Student: How does a binder cover a patch of oily side chains that is bordered by both positive and negative charges? That is the problem at this site on PYRAB00550, an uncharacterized HTH-type transcriptional regulator from Pyrococcus abyssi.

The target is: MAGIDEIDEIIVRELRKNSRITLTELGKKVGLTASAVKNRIEKLEKLGVIKGYSAVVDTSFFGEFLTAIIEVELVDPEAPDLAKVLQPILRMRNISDVYKKSGEFQLAIRGTFRDVDSLNSFLKDLRKVYLKNLARRMRVSIVLENFKEAGVILK

The starting 67-residue minibinder is: SGRELLEKLPRKLQRKFLYELAKEDELTEKRFARVAKEFRAKYLKTPKYKEGFDYHASVLFDIFPNQ

Predicted structure:
């Protein structure tokens, strides 16, 4: 990739493994000062190689005990402006992943909910408020165990 | 209210019912009812949990078979 050297590749690999590594520790690994590493990380962020940071947390801390994967069969998978329709959903803190995907169900949403009432309320809003007539069918799966999330091994 | 009923049902029992439902390959209306009946008999011997469980099950019945 243009503007990406071998040191940048090492930095990205180390951050992928442990994003809490200090600039000083990372500098020791690549033979650079903490300041030089910081500059490279900022470059990698501007280039979009590093897309963002977040923590994987125990959502029961927030009273969100139920994890669901919601799949939607879209009436017209080629409909324009799906990203605009999804914007309210993308901003919800309890929604962790949203994908357009191949297969019978073109939209997949992963979220955490207090209980079955909260999940059901979201499903009703998803059909009636957000997607309206864009949704043909929905399929809901409840996650029983979470073994690994966003690269973090949990069990 | 529904939330008040669910709060009376221990989260361990809410989760346990989900595990029992997951044992079914195809969750037809009849299989759902059988799993719920067996769950009541095995785990809900005290009347204080019955209303919360009935509500929990009714919401799940709406979610799963009526997708």

Tutor: It has to bury the nonpolar surface while leaving the charges with water or polar partners. Every structure and binding effect here is computed, not measured in a laboratory. Initially, the binder's fourth helix lies across target Val116, Leu119, Leu123, Val140 and Ile142. Its second helix reaches target Ile142 and Leu144, and its first faces target Arg114, Asp115 and Asp117. Each step alters the best design so far, called the template.

Student: In the binder, are glutamate 7 to aspartate and glutamine 14 to histidine a good idea or a bad one?

Tutor: A bad one: predicted binding drops sharply, and the template stays. Binder Glu7 forms a salt bridge with target Arg114, while Gln14 grazes target Asp115. The variant cannot be placed reliably on the target, so its contacts cannot tell us which substitution matters.

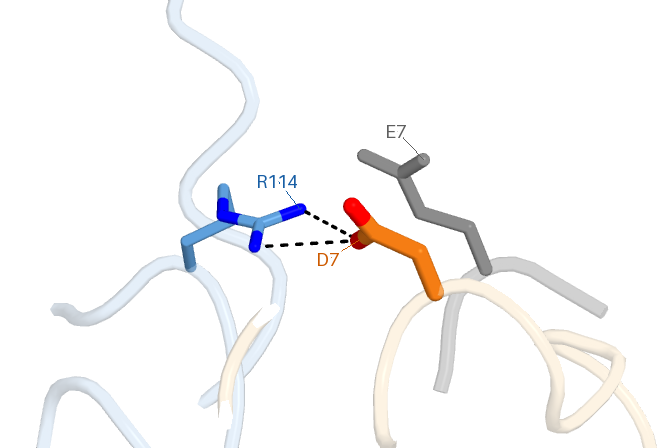
Glutamate 7 to aspartate near target Arg114, with the old side chain gray, the new one orange and the target blue. In every panel, a dashed line is a polar contact in that particular model; the text counts only contacts that most of the models share.

Student: Would leucine 18 to tyrosine improve on the template?

Tutor: Yes, it is a predicted improvement and becomes the template. Leucine rests against target Ile142, and tyrosine also reaches target Leu66. The larger ring plausibly covers more nonpolar surface here. The gain comes despite the loss of binder Glu7's salt bridge and a backbone hydrogen bond from binder Arg3 to target Asp117.

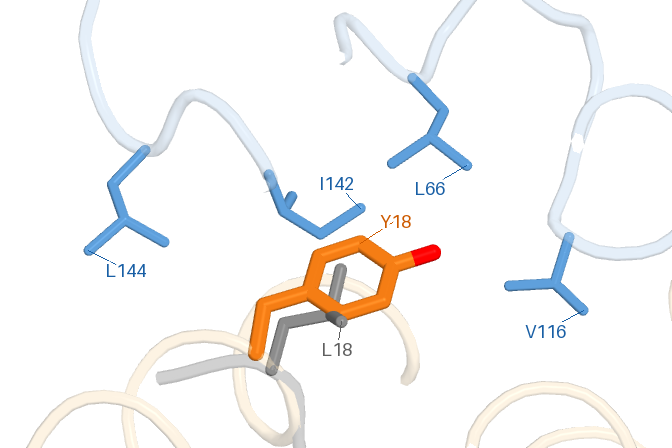
Leucine 18 to tyrosine, with target Leu66, Val116, Ile142 and Leu144.

Student: Could you say whether tyrosine 19 to phenylalanine is favourable?

Tutor: It is predicted to be neutral, so tyrosine stays. Both rings touch target Leu144, but removing the hydroxyl costs a hydrogen bond to target Glu145. New contacts may compensate: binder Phe64 meets target Val140, and the backbone of binder Gln67 hydrogen-bonds to target Arg127 and Met138.

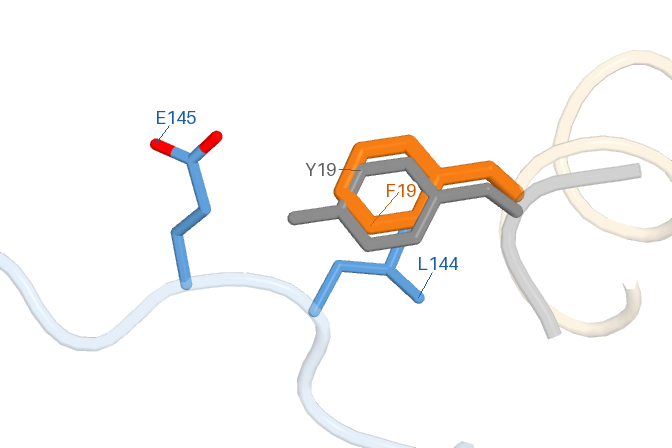
Tyrosine 19 to phenylalanine, with target Leu144 and Glu145.

Student: What happens to affinity with arginine 3 to aspartate?

Tutor: Predicted affinity falls, and arginine is retained. It lies against target Arg114 despite their shared positive charge, but aspartate sits near negative target Asp115 and Asp117. Reversing the charge probably trades one repulsion for another. Binder Glu7 regains its salt bridge, while binder Tyr19 loses its bond to target Glu145.

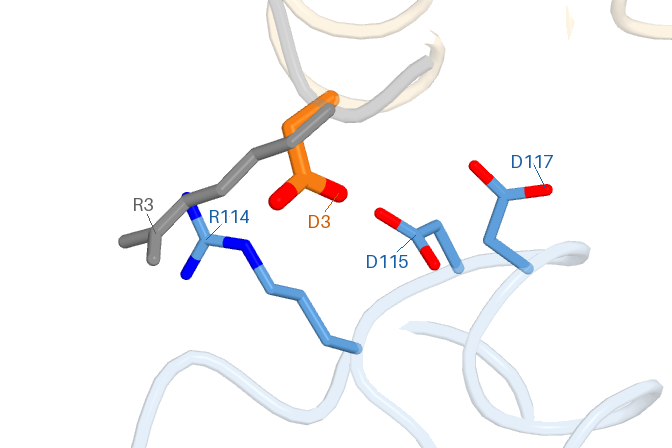
Arginine 3 to aspartate, with target Arg114, Asp115 and Asp117.

Student: Arginine 3 to tryptophan with tyrosine 18 to leucine: good idea or bad?

Tutor: Bad; modelled binding drops steeply, and neither is kept. The step replaces the binder side chains touching target Arg114, Leu66 and Ile142. No trustworthy arrangement emerges, so we cannot see what their replacements do.

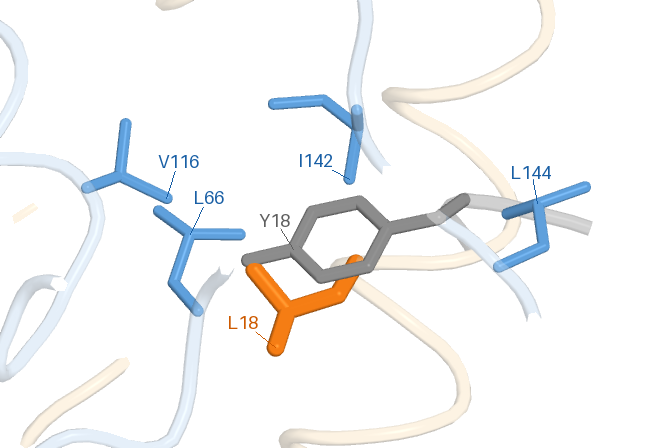
Tyrosine 18 to leucine, with target Leu66, Val116, Ile142 and Leu144.

Student: Would tyrosine 18 to leucine plus alanine 22 to lysine make a better template?

Tutor: No, that is a large predicted setback, and the template stands. Binder Ala22 only brushes target Leu144, and a long, charged lysine might fit poorly there. That is conjecture, since the variant's position is uncertain and the tyrosine ring goes too.

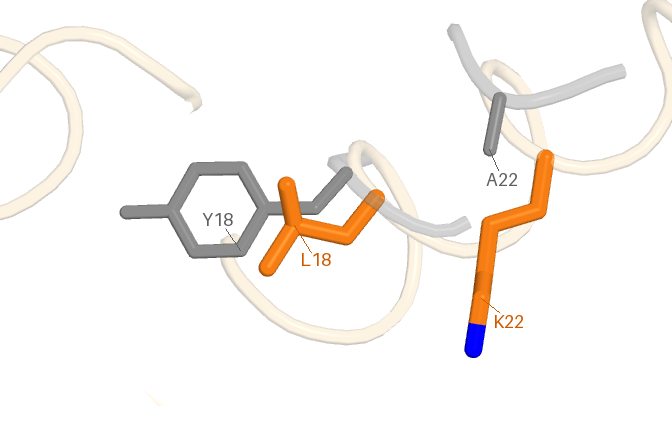
Tyrosine 18 to leucine and alanine 22 to lysine, with the old binder overlaid on the new pose and no target residue near enough to draw.

Student: Is leucine 44 to isoleucine with histidine 56 to phenylalanine favourable?

Tutor: Yes, the prediction is favourable, and both enter the template. Binder position 44 is in a loop, where neither residue has a lasting target contact. At position 56, in the fourth helix, both rings lean on target Val116. The less polar phenylalanine may suit that valine better, and binder Phe64 now reaches target Val140, but this step isolates neither substitution.

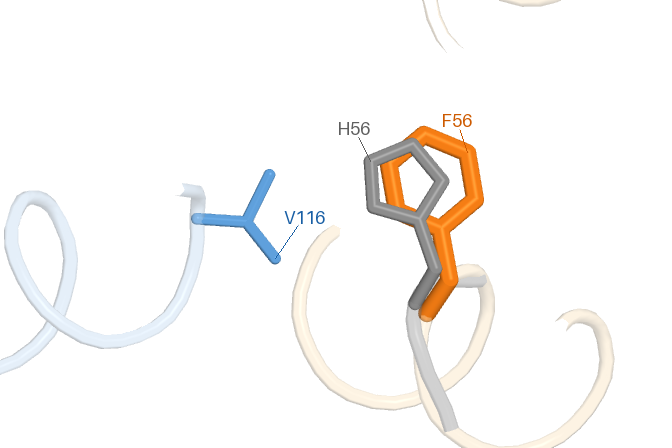
Histidine 56 to phenylalanine, with target Val116.

Student: How does affinity respond to arginine 15 to isoleucine and tyrosine 55 to lysine?

Tutor: It is predicted to fall a long way, so both are discarded. In the template, Arg15 hydrogen-bonds to target Leu144's backbone and pairs with target Glu145, while Tyr55 touches and hydrogen-bonds to target Asp117. An isoleucine side chain cannot supply arginine's polar bonds, but without a dependable model of the complex the blame cannot be divided.

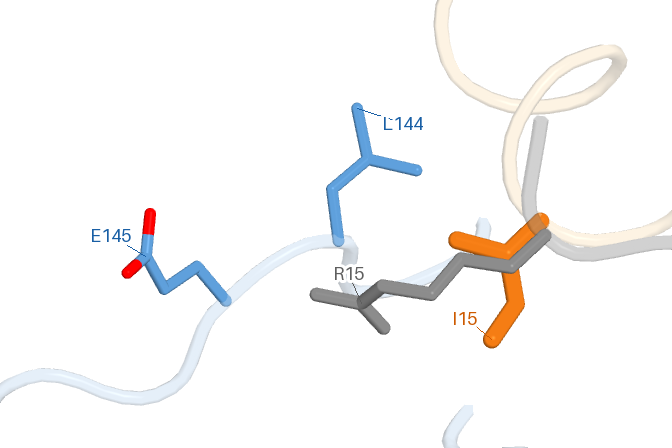
Arginine 15 to isoleucine, with target Leu144 and Glu145.

Student: Is tyrosine 18 to leucine with phenylalanine 64 to tyrosine a good idea?

Tutor: No, computed binding drops, and the template is unchanged. Binder Leu18 keeps target Ile142 but gives up Leu66. Binder Phe64 nestles against target Val140 and Ile142, which tyrosine only skims. Its hydroxyl may be unwelcome on that oily strand, though either substitution could contribute.

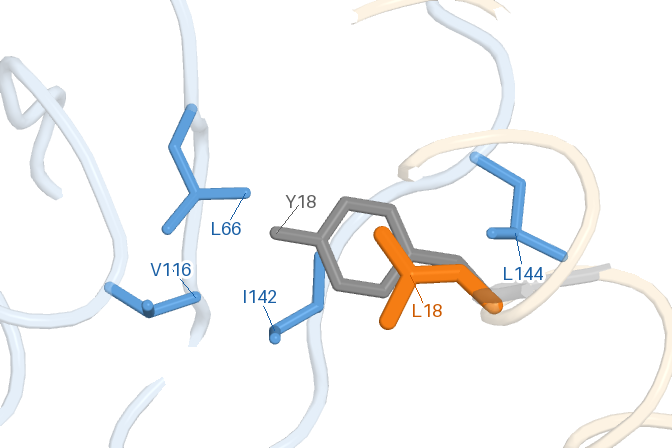
Tyrosine 18 to leucine, with target Leu66, Val116, Ile142 and Leu144.

Student: Would arginine 3 to methionine with leucine 60 to phenylalanine be an improvement?

Tutor: No, it is a major predicted setback and is not carried forward. Methionine still touches target Arg114, without the charge conflict. Phenylalanine keeps leucine's contact with target Val116 and adds Ile142. These contacts look helpful and do not explain the result.

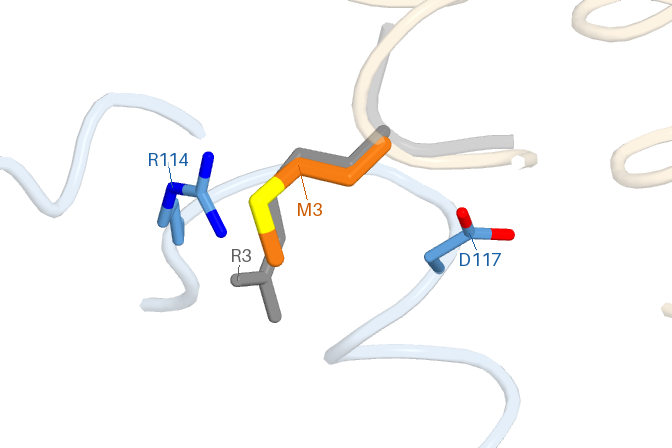
Arginine 3 to methionine, with target Arg114 and Asp117.

Student: Could you say whether tyrosine 18 to leucine with proline 65 to phenylalanine favours binding?

Tutor: Yes, strongly in the prediction, and this becomes the template. Binder Leu18 again touches target Ile142 without Leu66, and neither residue at binder position 65 steadily contacts the target. Elsewhere, binder Tyr19 gains a hydrogen bond to target Leu144's backbone, Ile63 reaches target Val116 as Leu60 leaves it, and Gln67 meets target Leu123. Proline lacks a backbone amide hydrogen, so replacing it may let the end of the fourth helix settle differently. That is an inference, as this substitution is not tried alone.

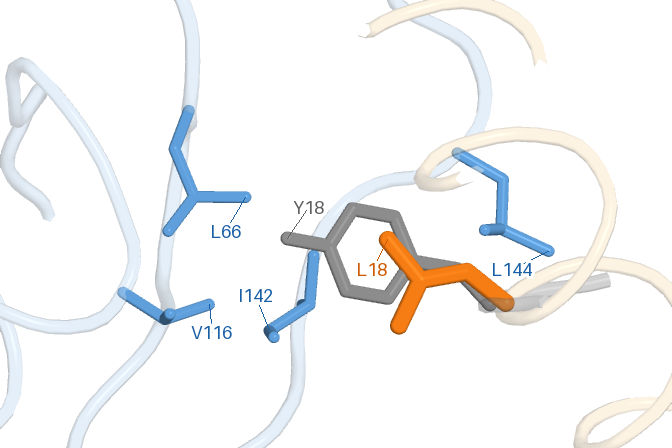
Tyrosine 18 to leucine, with target Leu66, Val116, Ile142 and Leu144.

Student: What does valine 59 to tyrosine do to affinity?

Tutor: Expected affinity falls sharply, so valine stays. It sits against target Val116 and Asn120; tyrosine keeps both and hydrogen-bonds to target Asp117. Binder Arg3 also gains salt bridges with target Asp115 and Asp117. However, binder Leu6 loses target Asp117, Arg15 loses its salt bridge to target Glu145, and Tyr19 loses its bond to target Leu144's backbone. The bulky ring may shift the whole binder.

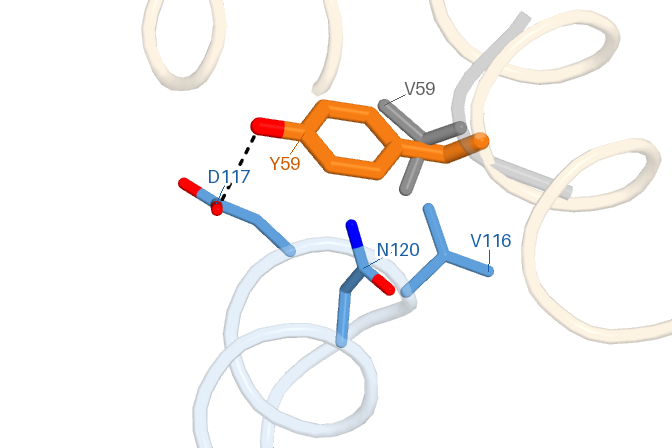
Valine 59 to tyrosine, with target Val116, Asp117 and Asn120.

Student: Isoleucine 44 to alanine: good idea or bad?

Tutor: Neither, really. Predicted binding holds steady, and the template keeps isoleucine. Neither side chain persistently touches the target. This tolerance hints that binder Phe56 matters more in the earlier pair.

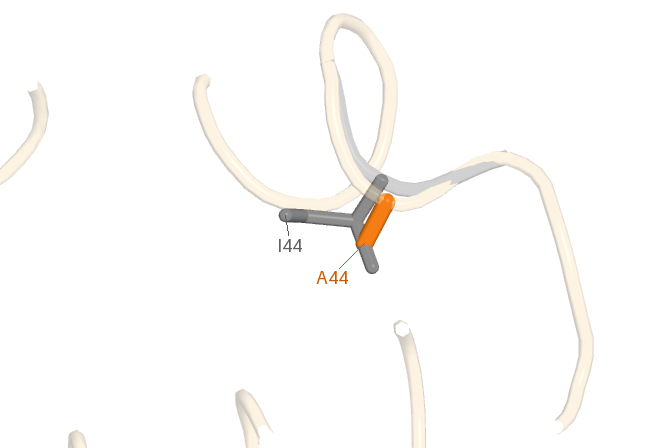
Isoleucine 44 to alanine, with no target residue near enough to draw.

Student: Would leucine 6 to lysine with arginine 15 to asparagine improve the template?

Tutor: No, it is a predicted setback, and both are dropped. Binder Leu6 lies along target Asp115, Val116 and Asp117, and Arg15 bonds to target Leu144 and Glu145. Neither replacement holds a contact, and binder Tyr19 loses its bond to the target backbone. A new salt bridge from binder Lys8 to target Asp115 and a hydrogen bond from binder Gln67 to target Arg127 apparently cannot compensate.

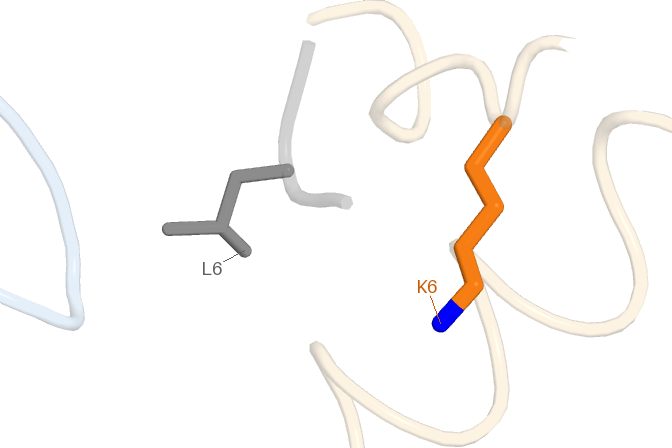
Leucine 6 to lysine and arginine 15 to asparagine, with the old binder overlaid on the new pose and no target residue near enough to draw.

Student: Which design is best overall?

Tutor: The one carrying leucine 44 to isoleucine, histidine 56 to phenylalanine and proline 65 to phenylalanine, with Leu18 restored. It is predicted to bind far better than the start, with a confidently modelled interface.

Its sequence is: SGRELLEKLPRKLQRKFLYELAKEDELTEKRFARVAKEFRAKYIKTPKYKEGFDYFASVLFDIFFNQ

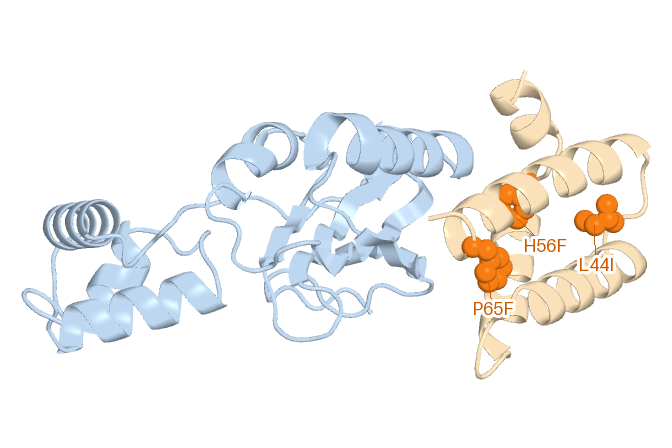
The final complex, with the target pale blue, the binder pale orange and side chains that differ from the start as orange spheres.

Student: So what does this target want from a binder?

Tutor: The predictions favour a nonpolar face on the fourth helix: binder Phe56, a compact Val59, Ile63 and Phe64, together covering target Val116, Leu119, Leu123, Val140 and Ile142. Binder position 18 supplies further hydrophobic contact with target Ile142. Tyrosine does better there in the starting background, yet the best design pairs leucine with phenylalanine in place of binder Pro65.

At the rim, they favour keeping binder Leu6 against target Asp115 through Asp117, along with hydrogen-bond donors: Arg15 and Tyr19 toward target Leu144 and Glu145, and Tyr55 toward target Asp117. Phenylalanine is tolerated at binder position 19, as is alanine at 44.

They disfavour aspartate at binder position 3 and a bulky tyrosine at 59. Phenylalanine at 60, tyrosine at 64 and replacing Leu6, Arg15 or Tyr55 are suspect, though only from paired substitutions. An added local contact is no guarantee of better predicted binding, so judge it by what happens across the whole interface.